# Side-chain swaps in a nanobody against L antigen family member 3

The target was L antigen family member 3 from Apocrita.

Target sequence: MSTFSVNLSIPFPSKREAEIAYQVLIVDKEPSRGSITKKLTLDNNLLQILICGTEARKVRVALTSFFDNLILVTETMQLLGPPVPTYNYY

Starting nanobody, numbered sequentially: EVQLVESGGGLVQPGGSLTLSCAASGFTFSSYTMAWYRQAPGKKRELVAFIISPGKTYYMDSVKGRFTISRDNAKNSVYLQMNSLRAEDTAVYYCAAGSRRSLQESWGQGTLVTVSS

This is the structural model for those sequences.
Amino acid sequence: MSTFSVNLSIPFPSKREAEIAYQVLIVDKEPSRGSITKKLTLDNNLLQILICGTEARKVRVALTSFFDNLILVTETMQLLGPPVPTYNYY
Amino acid sequence: EVQLVESGGGLVQPGGSLTLSCAASGFTFSSYTMAWYRQAPGKKRELVAFIISPGKTYYMDSVKGRFTISRDNAKNSVYLQMNSLRAEDTAVYYCAAGSRRSLQESWGQGTLVTVSS
Repeated sequence: MSTFSVNLSIPFPSKREAEIAYQVLIVDKEPSRGSITKKLTLDNNLLQILICGTEARKVRVALTSFFDNLILVTETMQLLGPPVPTYNYY
Repeated sequence: EVQLVESGGGLVQPGGSLTLSCAASGFTFSSYTMAWYRQAPGKKRELVAFIISPGKTYYMDSVKGRFTISRDNAKNSVYLQMNSLRAEDTAVYYCAAGSRRSLQESWGQGTLVTVSS
């Protein structure tokens, strides 16, 4: 059985911005049985996503949806004023 | 012209609740990300919460579990339900809107929330 996967690691300028993106993007609904597996993890300023499935077309759709949502979050942080500095990183 | 009008601020005791409302006009509301910011006296403005769509929300750590942001696209309104209020929540709360497509932002005039300890 063929499986298709995409694994991405997305660096953010700060841990805070990665945390904001993670919090928004992790709230996806539970996936349908046997269609797509999506795992989103956060490692400091790195947002990591693994998308797996048995159909390349569905993996592509899931990846496109992820990027659309990622762009929305990053544009939101840029547009609604600078991210409030969180000095708890230092 | 884009207009955002906040309401619902007031004086409340610690542990109390308030619901803030923001009425929006002059743009296609459903295509905007809506947010609440706050600014306490002598402090920098900070992001409290934003909502892209139902279920795609963000909360700052100090308010998560106590505050809920929601939107009603039919009424062109965004809300902030604030529960278990603390003295440190005292601030002017601002509604903000960001267009994903035009990369433009708009702000309201603010509504004062005072939590007296």

All structures and outcomes below were predicted by a model, and none was measured.

1. The first mutant combined T57V in CDR2 with S99A and E105S in CDR3, and was about as likely to bind as the starting design, by the model. Binder Glu105 had packed against target Leu79, while Thr57 and Ser99 only grazed the target. The mutant could not be placed reliably, so its contacts offered no explanation. The starting design remained the template.

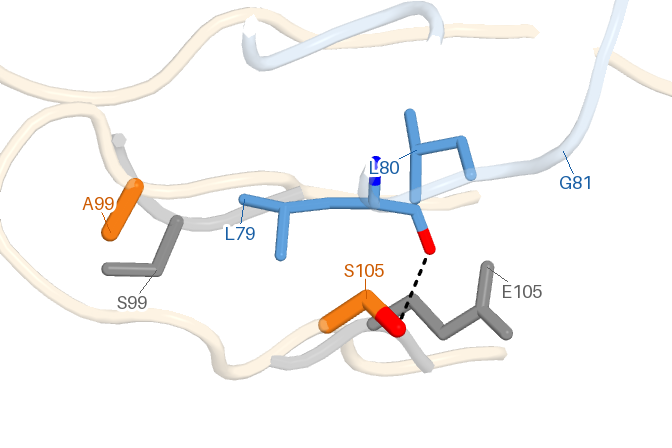
E105S and S99A beside target Leu79, Leu80 and Gly81, with old side chains in gray, new ones in orange and target residues in blue. Here and below, any dashes link polar atoms that lie close in one sampled model; the text follows the consensus of the predictions, so the two can differ.

2. Y58R in CDR2 and S99T in CDR3 gave a poorer predicted binder and were dropped. Binder Tyr58 had hydrogen-bonded to target Arg16 and rested on Ile20 and Gln23. An arginine here might be repelled by target Arg16, although no dependable structure was available to check this.

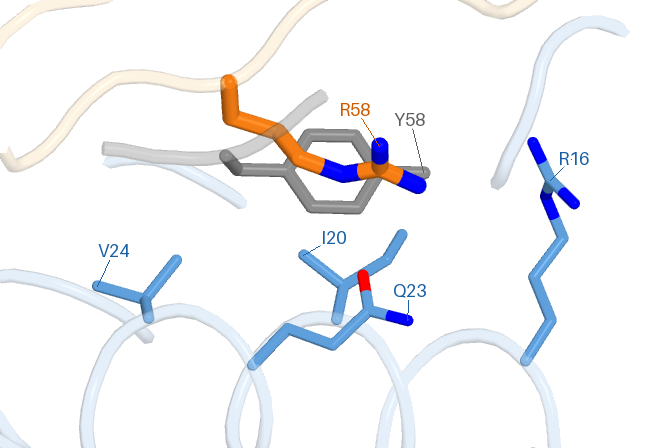
Y58R beside target Arg16, Ile20, Gln23 and Val24.

3. With A35I in CDR1, K56H in CDR2 and S99M in CDR3, the nanobody was predicted to bind more tightly and became the template. Binder Lys56 had formed a salt bridge with target Asp28 and touched Asn69. His56 instead packed against target Val24, Leu25, Val27 and Asn69 and hydrogen-bonded to the last, suggesting that covering this largely nonpolar patch outweighed the charge pair. Binder positions 35 and 99 stayed marginal. As the pose shifted, binder Leu47 and Phe50 reached target Leu80, while binder Tyr37 lost its hydrogen bond to that residue's backbone.

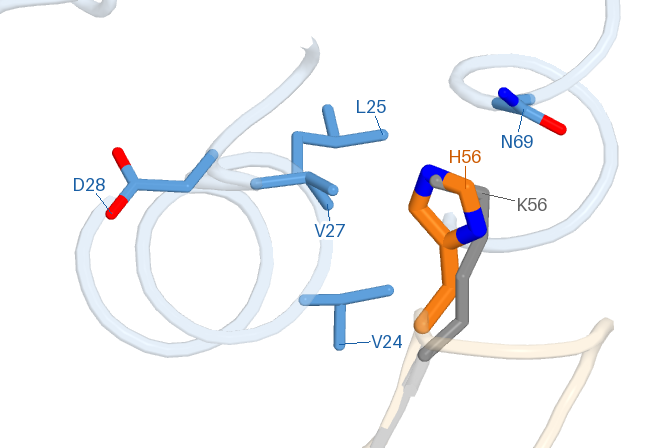
K56H among target Val24, Leu25, Val27, Asp28 and Asn69.

4. F50M and G55T in CDR2, with L103V in CDR3, were computed to be unfavorable and were not kept. Binder Phe50 had spanned target Ile20, Val24, Thr76 and Leu80, and a flexible methionine may fill that space less well than an aromatic ring. The mutant's placement was uncertain, and the other swaps could have contributed.

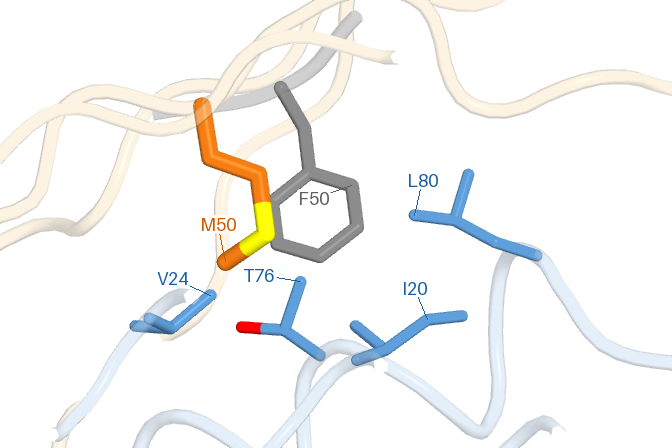
F50M among target Ile20, Val24, Thr76 and Leu80.

5. Pairing H56L in CDR2 with R101K in CDR3 produced a better predicted binder, which replaced the template. Binder Leu56 kept the packing against target Val24 and Asn69 without the histidine's hydrogen bond, so that bond appeared dispensable. The pose moved, taking binder Ile52 from target Val24 to Val73 and Thr76. Binder Arg101 had brushed target Glu75, whereas Lys101 made no lasting contact.

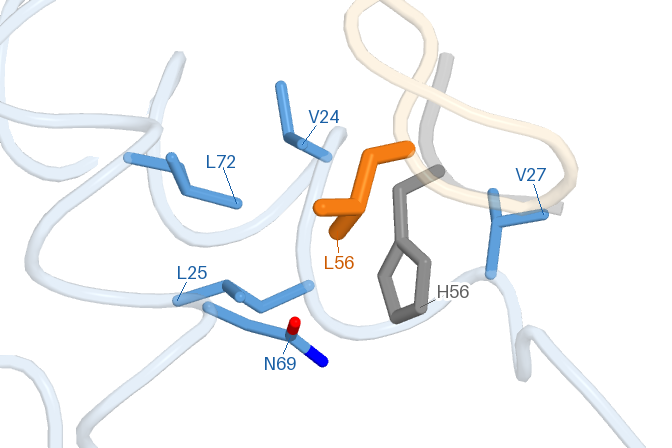
H56L among target Val24, Leu25, Val27, Asn69 and Leu72.

6. The mutant carrying P54D in CDR2 and Q104E and E105I in CDR3 was far less likely to bind, by the model, and was discarded. In the template, binder Pro54 had no stable contact, Gln104 skimmed target Leu79 and Glu105 lay against it. The new carboxylates may have been poorly accommodated, but without a credible pose the cause stayed unresolved.

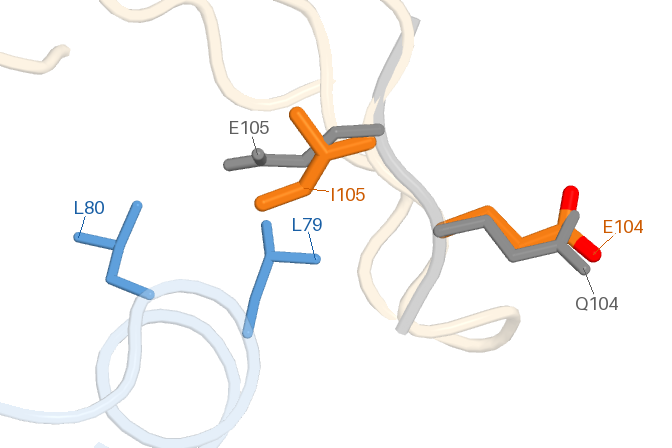
E105I and Q104E near target Leu79 and Leu80, with the mutant laid onto the template's pose.

7. I35K in CDR1 and F50M in CDR2 were computed to be strongly unfavorable, leaving the template unchanged. Binder Ile35 had sat at the edge of target Leu79 and Leu80, where a lysine would plausibly bury an unpaired charge. As in mutant 4, removal of the binder's Phe50 ring coincided with the loss of a well-defined complex, though neither mutant isolated that swap.

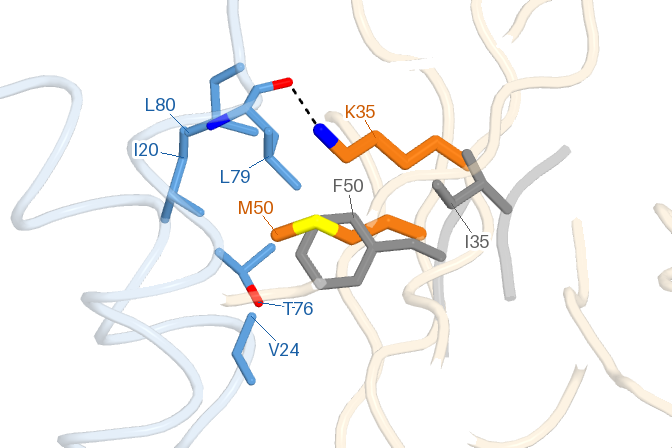
F50M and I35K beside target Ile20, Val24, Thr76, Leu79 and Leu80.

8. I52M and L56Q in CDR2, together with R100I in CDR3, made a much poorer predicted binder that was set aside. Three binder contacts were altered at once: Ile52 with target Leu72, Val73 and Thr76, Leu56 with target Val24 and Asn69, and Arg100 with target Leu72 and Glu75. Poorer nonpolar fit and the loss of a positive charge near target Glu75 were both possible causes, but the model settled on no clear pose.

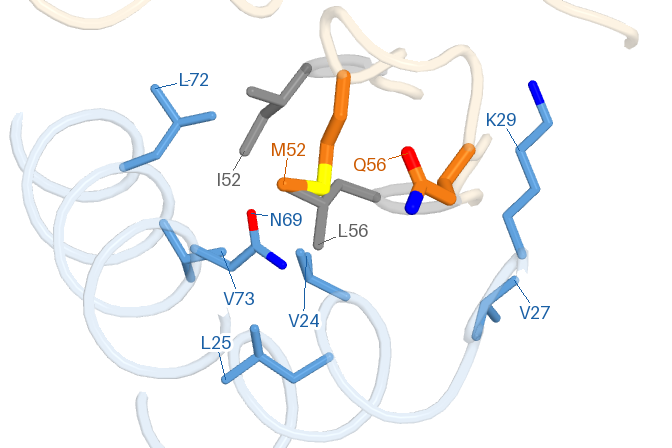
I52M and L56Q near target Val24, Asn69, Leu72 and Val73.

9. Two CDR3 swaps, L103R and E105V, made binding more likely, by the model, and were carried forward. Binder Val105 packed against target Leu79 as the glutamate had, probably offering that leucine a more suitable, nonpolar neighbor. Binder Arg103 only grazed target Gln78 and Leu79, where Leu103 had packed, so close contact there seemed unnecessary. Binder Asp61 also gained a hydrogen bond to target Gln23.

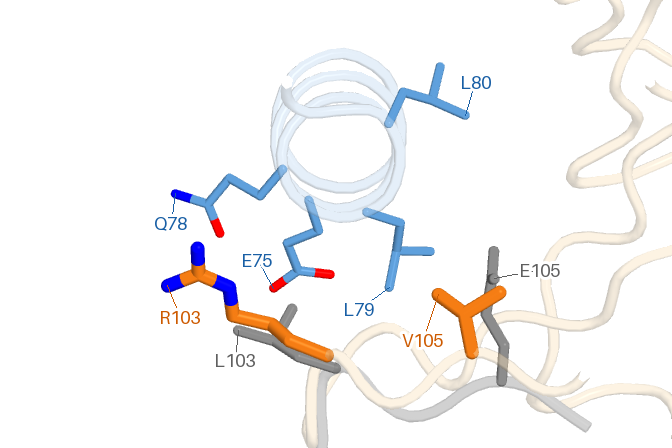
L103R and E105V beside target Glu75, Gln78, Leu79 and Leu80.

10. A mutant with I35A in CDR1, Y58A in CDR2 and Q104S in CDR3 was predicted to bind more tightly and became the template. Binder Ala58 gave up the tyrosine's contacts with target Arg16 and Gln23, kept Ile20 and reached Pro83. In the shifted pose, binder Glu46 met target Val84, and binder Tyr37 regained its hydrogen bond to the target Leu80 backbone. Binder Thr33 now packed against that leucine, while positions 35 and 50 eased away from it. The smaller side chains may have let the target's loop settle against the framework, although no swap could be credited alone.

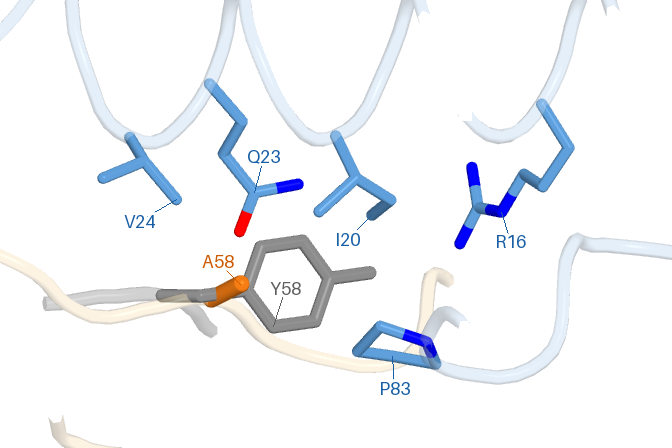
Y58A among target Arg16, Ile20, Gln23, Val24 and Pro83.

11. P54N in CDR2 with G98A and M99D in CDR3 left predicted binding essentially unchanged, and the template stood. Binder Asn54 added a hydrogen bond to target Asn69, and binder Ala98 packed against target Leu79 and Leu80. These gains may have been offset as binder Thr33 and Ile52 both lost packing against target Thr76.

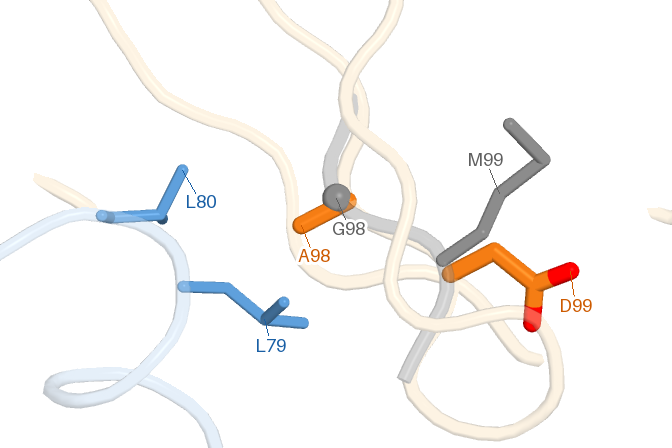
G98A and M99D beside target Leu79 and Leu80.

12. With T33D in CDR1 and K101R in CDR3, the nanobody was predicted to bind far more weakly, and neither swap was retained. Binder Asp33 preserved the hydrogen bond to target Thr76 but lost the threonine's contact with Leu80. Backbone hydrogen bonds from binder Leu47 and Asp61 to target Val84 also disappeared. Since binder position 101 had no stable contact in either form, a carboxylate in largely nonpolar surroundings was the likelier cause.

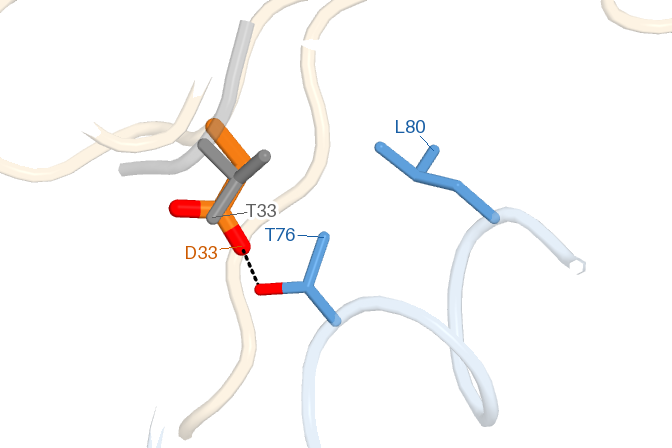
T33D beside target Thr76 and Leu80.

13. P54N and M99D, this time without G98A, were computed to be roughly neutral and were not adopted. Binder Asn54 again hydrogen-bonded to target Asn69, and binder Asp99, like the methionine, hardly reached target Leu79. The added bond brought no evident benefit, perhaps because it merely replaced bonds to water.

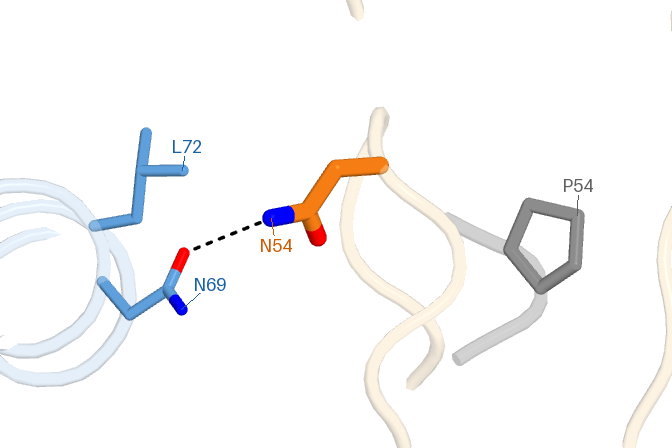
P54N near target Asn69 and Leu72, with the template laid onto the mutant's pose.

14. F50Y and Y59Q in CDR2, plus S104I in CDR3, yielded a far poorer predicted binder, so the template was kept. Binder Phe50 had been surrounded by target Ile20, Val24, Thr76 and Pro83, a site that may not accommodate an extra hydroxyl. Binder Tyr59 had bonded to target Gln23 through its backbone, which glutamine could in principle also do. No trustworthy pose emerged to distinguish the swaps.

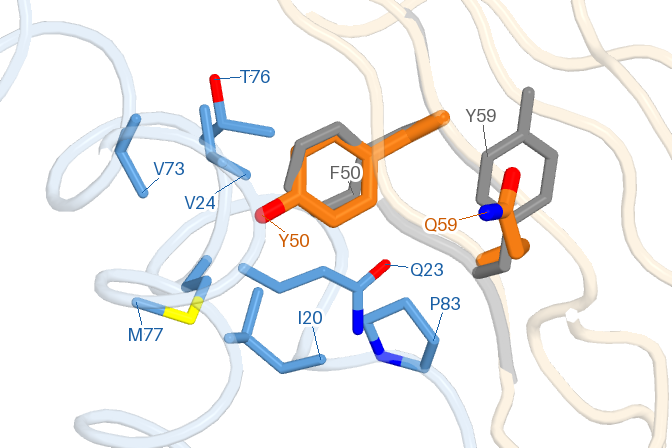
F50Y and Y59Q near target Ile20, Gln23, Val24, Thr76 and Pro83, with the mutant laid onto the template's pose.

15. Combining T33D in CDR1, A58Y in CDR2 and R103G in CDR3 made binding much less likely, by the model, and the mutant was dropped. Binder Asp33 again lacked contact with target Leu80. The restored binder Tyr58 touched target Ile20 and Gln23 but not Pro83, and binder Glu46 and Leu47 lost contacts with target Leu80, Pro83 and Val84. This was consistent with a bulky residue at 58 displacing the target's loop, though T33D had accompanied a similar decline without it.

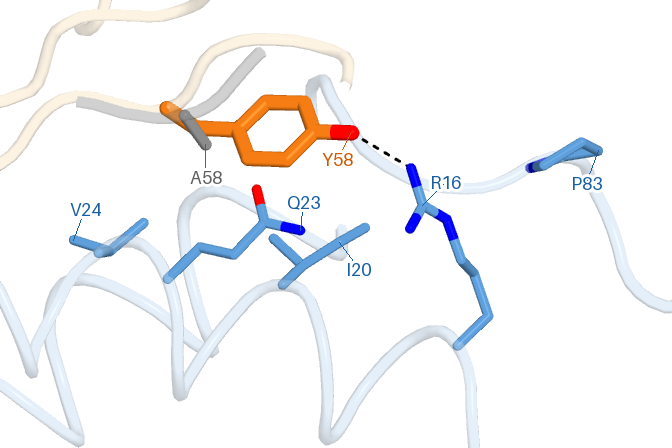
A58Y among target Arg16, Ile20, Gln23, Val24 and Pro83.

16. A35M in CDR1, L56S in CDR2 and R100L in CDR3 were computed to be highly unfavorable and were rejected. Leucine could not reproduce the salt bridge from binder Arg100 to target Glu75, and serine offered less surface than binder Leu56 for covering target Val24. Both explanations were tentative, since the model found no convincing arrangement for this mutant.

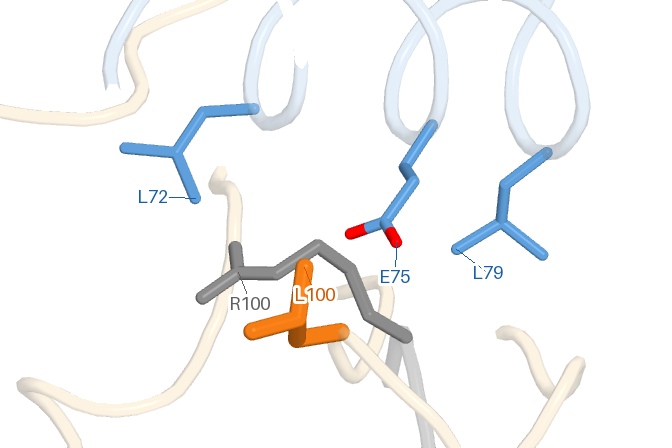
R100L near target Leu72, Glu75 and Leu79, with the mutant laid onto the template's pose.

Mutant 10 was the best design overall, a far better predicted binder than the start, with a confidently modelled interface. It carried K56L, Y58A, S99M, R101K, L103R, Q104S and E105V, with position 35 back at alanine.

Final sequence: EVQLVESGGGLVQPGGSLTLSCAASGFTFSSYTMAWYRQAPGKKRELVAFIISPGLTAYMDSVKGRFTISRDNAKNSVYLQMNSLRAEDTAVYYCAAGMRKSRSVSWGQGTLVTVSS

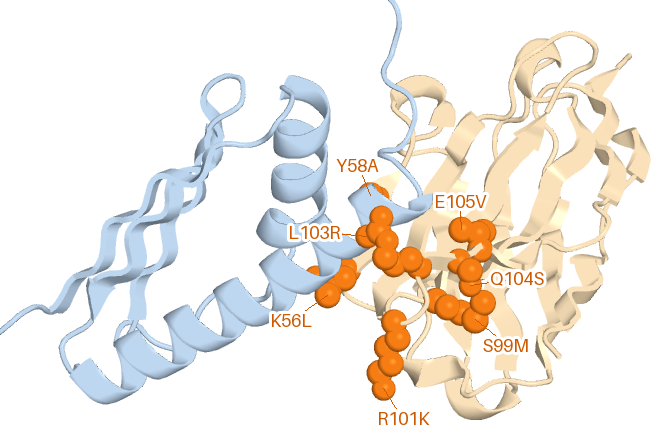
The whole final complex, with the target in pale blue, the binder in pale orange and side chains that differ from the start as orange spheres.

The predictions favored a largely nonpolar binder surface against the target's helices. Phe50 supplied an aromatic ring over target Ile20, Val24 and Thr76, and aliphatic side chains completed the surface: Ile52 on target Leu72 and Val73, Leu56 on target Val24, and Val105 on target Leu79 and Leu80. Polar contacts came from a small, neutral Thr33 bonded to target Thr76, Tyr37 bonded to the target Leu80 backbone, and a positive Arg100 paired with target Glu75.

The model also favored a small residue at binder position 58 and a framework lying along the target's Gly81 to Thr86 loop. Binder Glu46, Leu47, Met60 and Asp61 carried that contact, with Leu47 and Asp61 making backbone hydrogen bonds to target Val84 and binder Asp61 forming a salt bridge with target Arg16.

The changes to avoid, judged from mutants that each carried several swaps, were charge at binder position 33 or 35, replacement of Phe50 or Arg100, glutamine or serine at 56, and renewed bulk at 58. Extra contacts from binder positions 54 and 98 brought no predicted gain.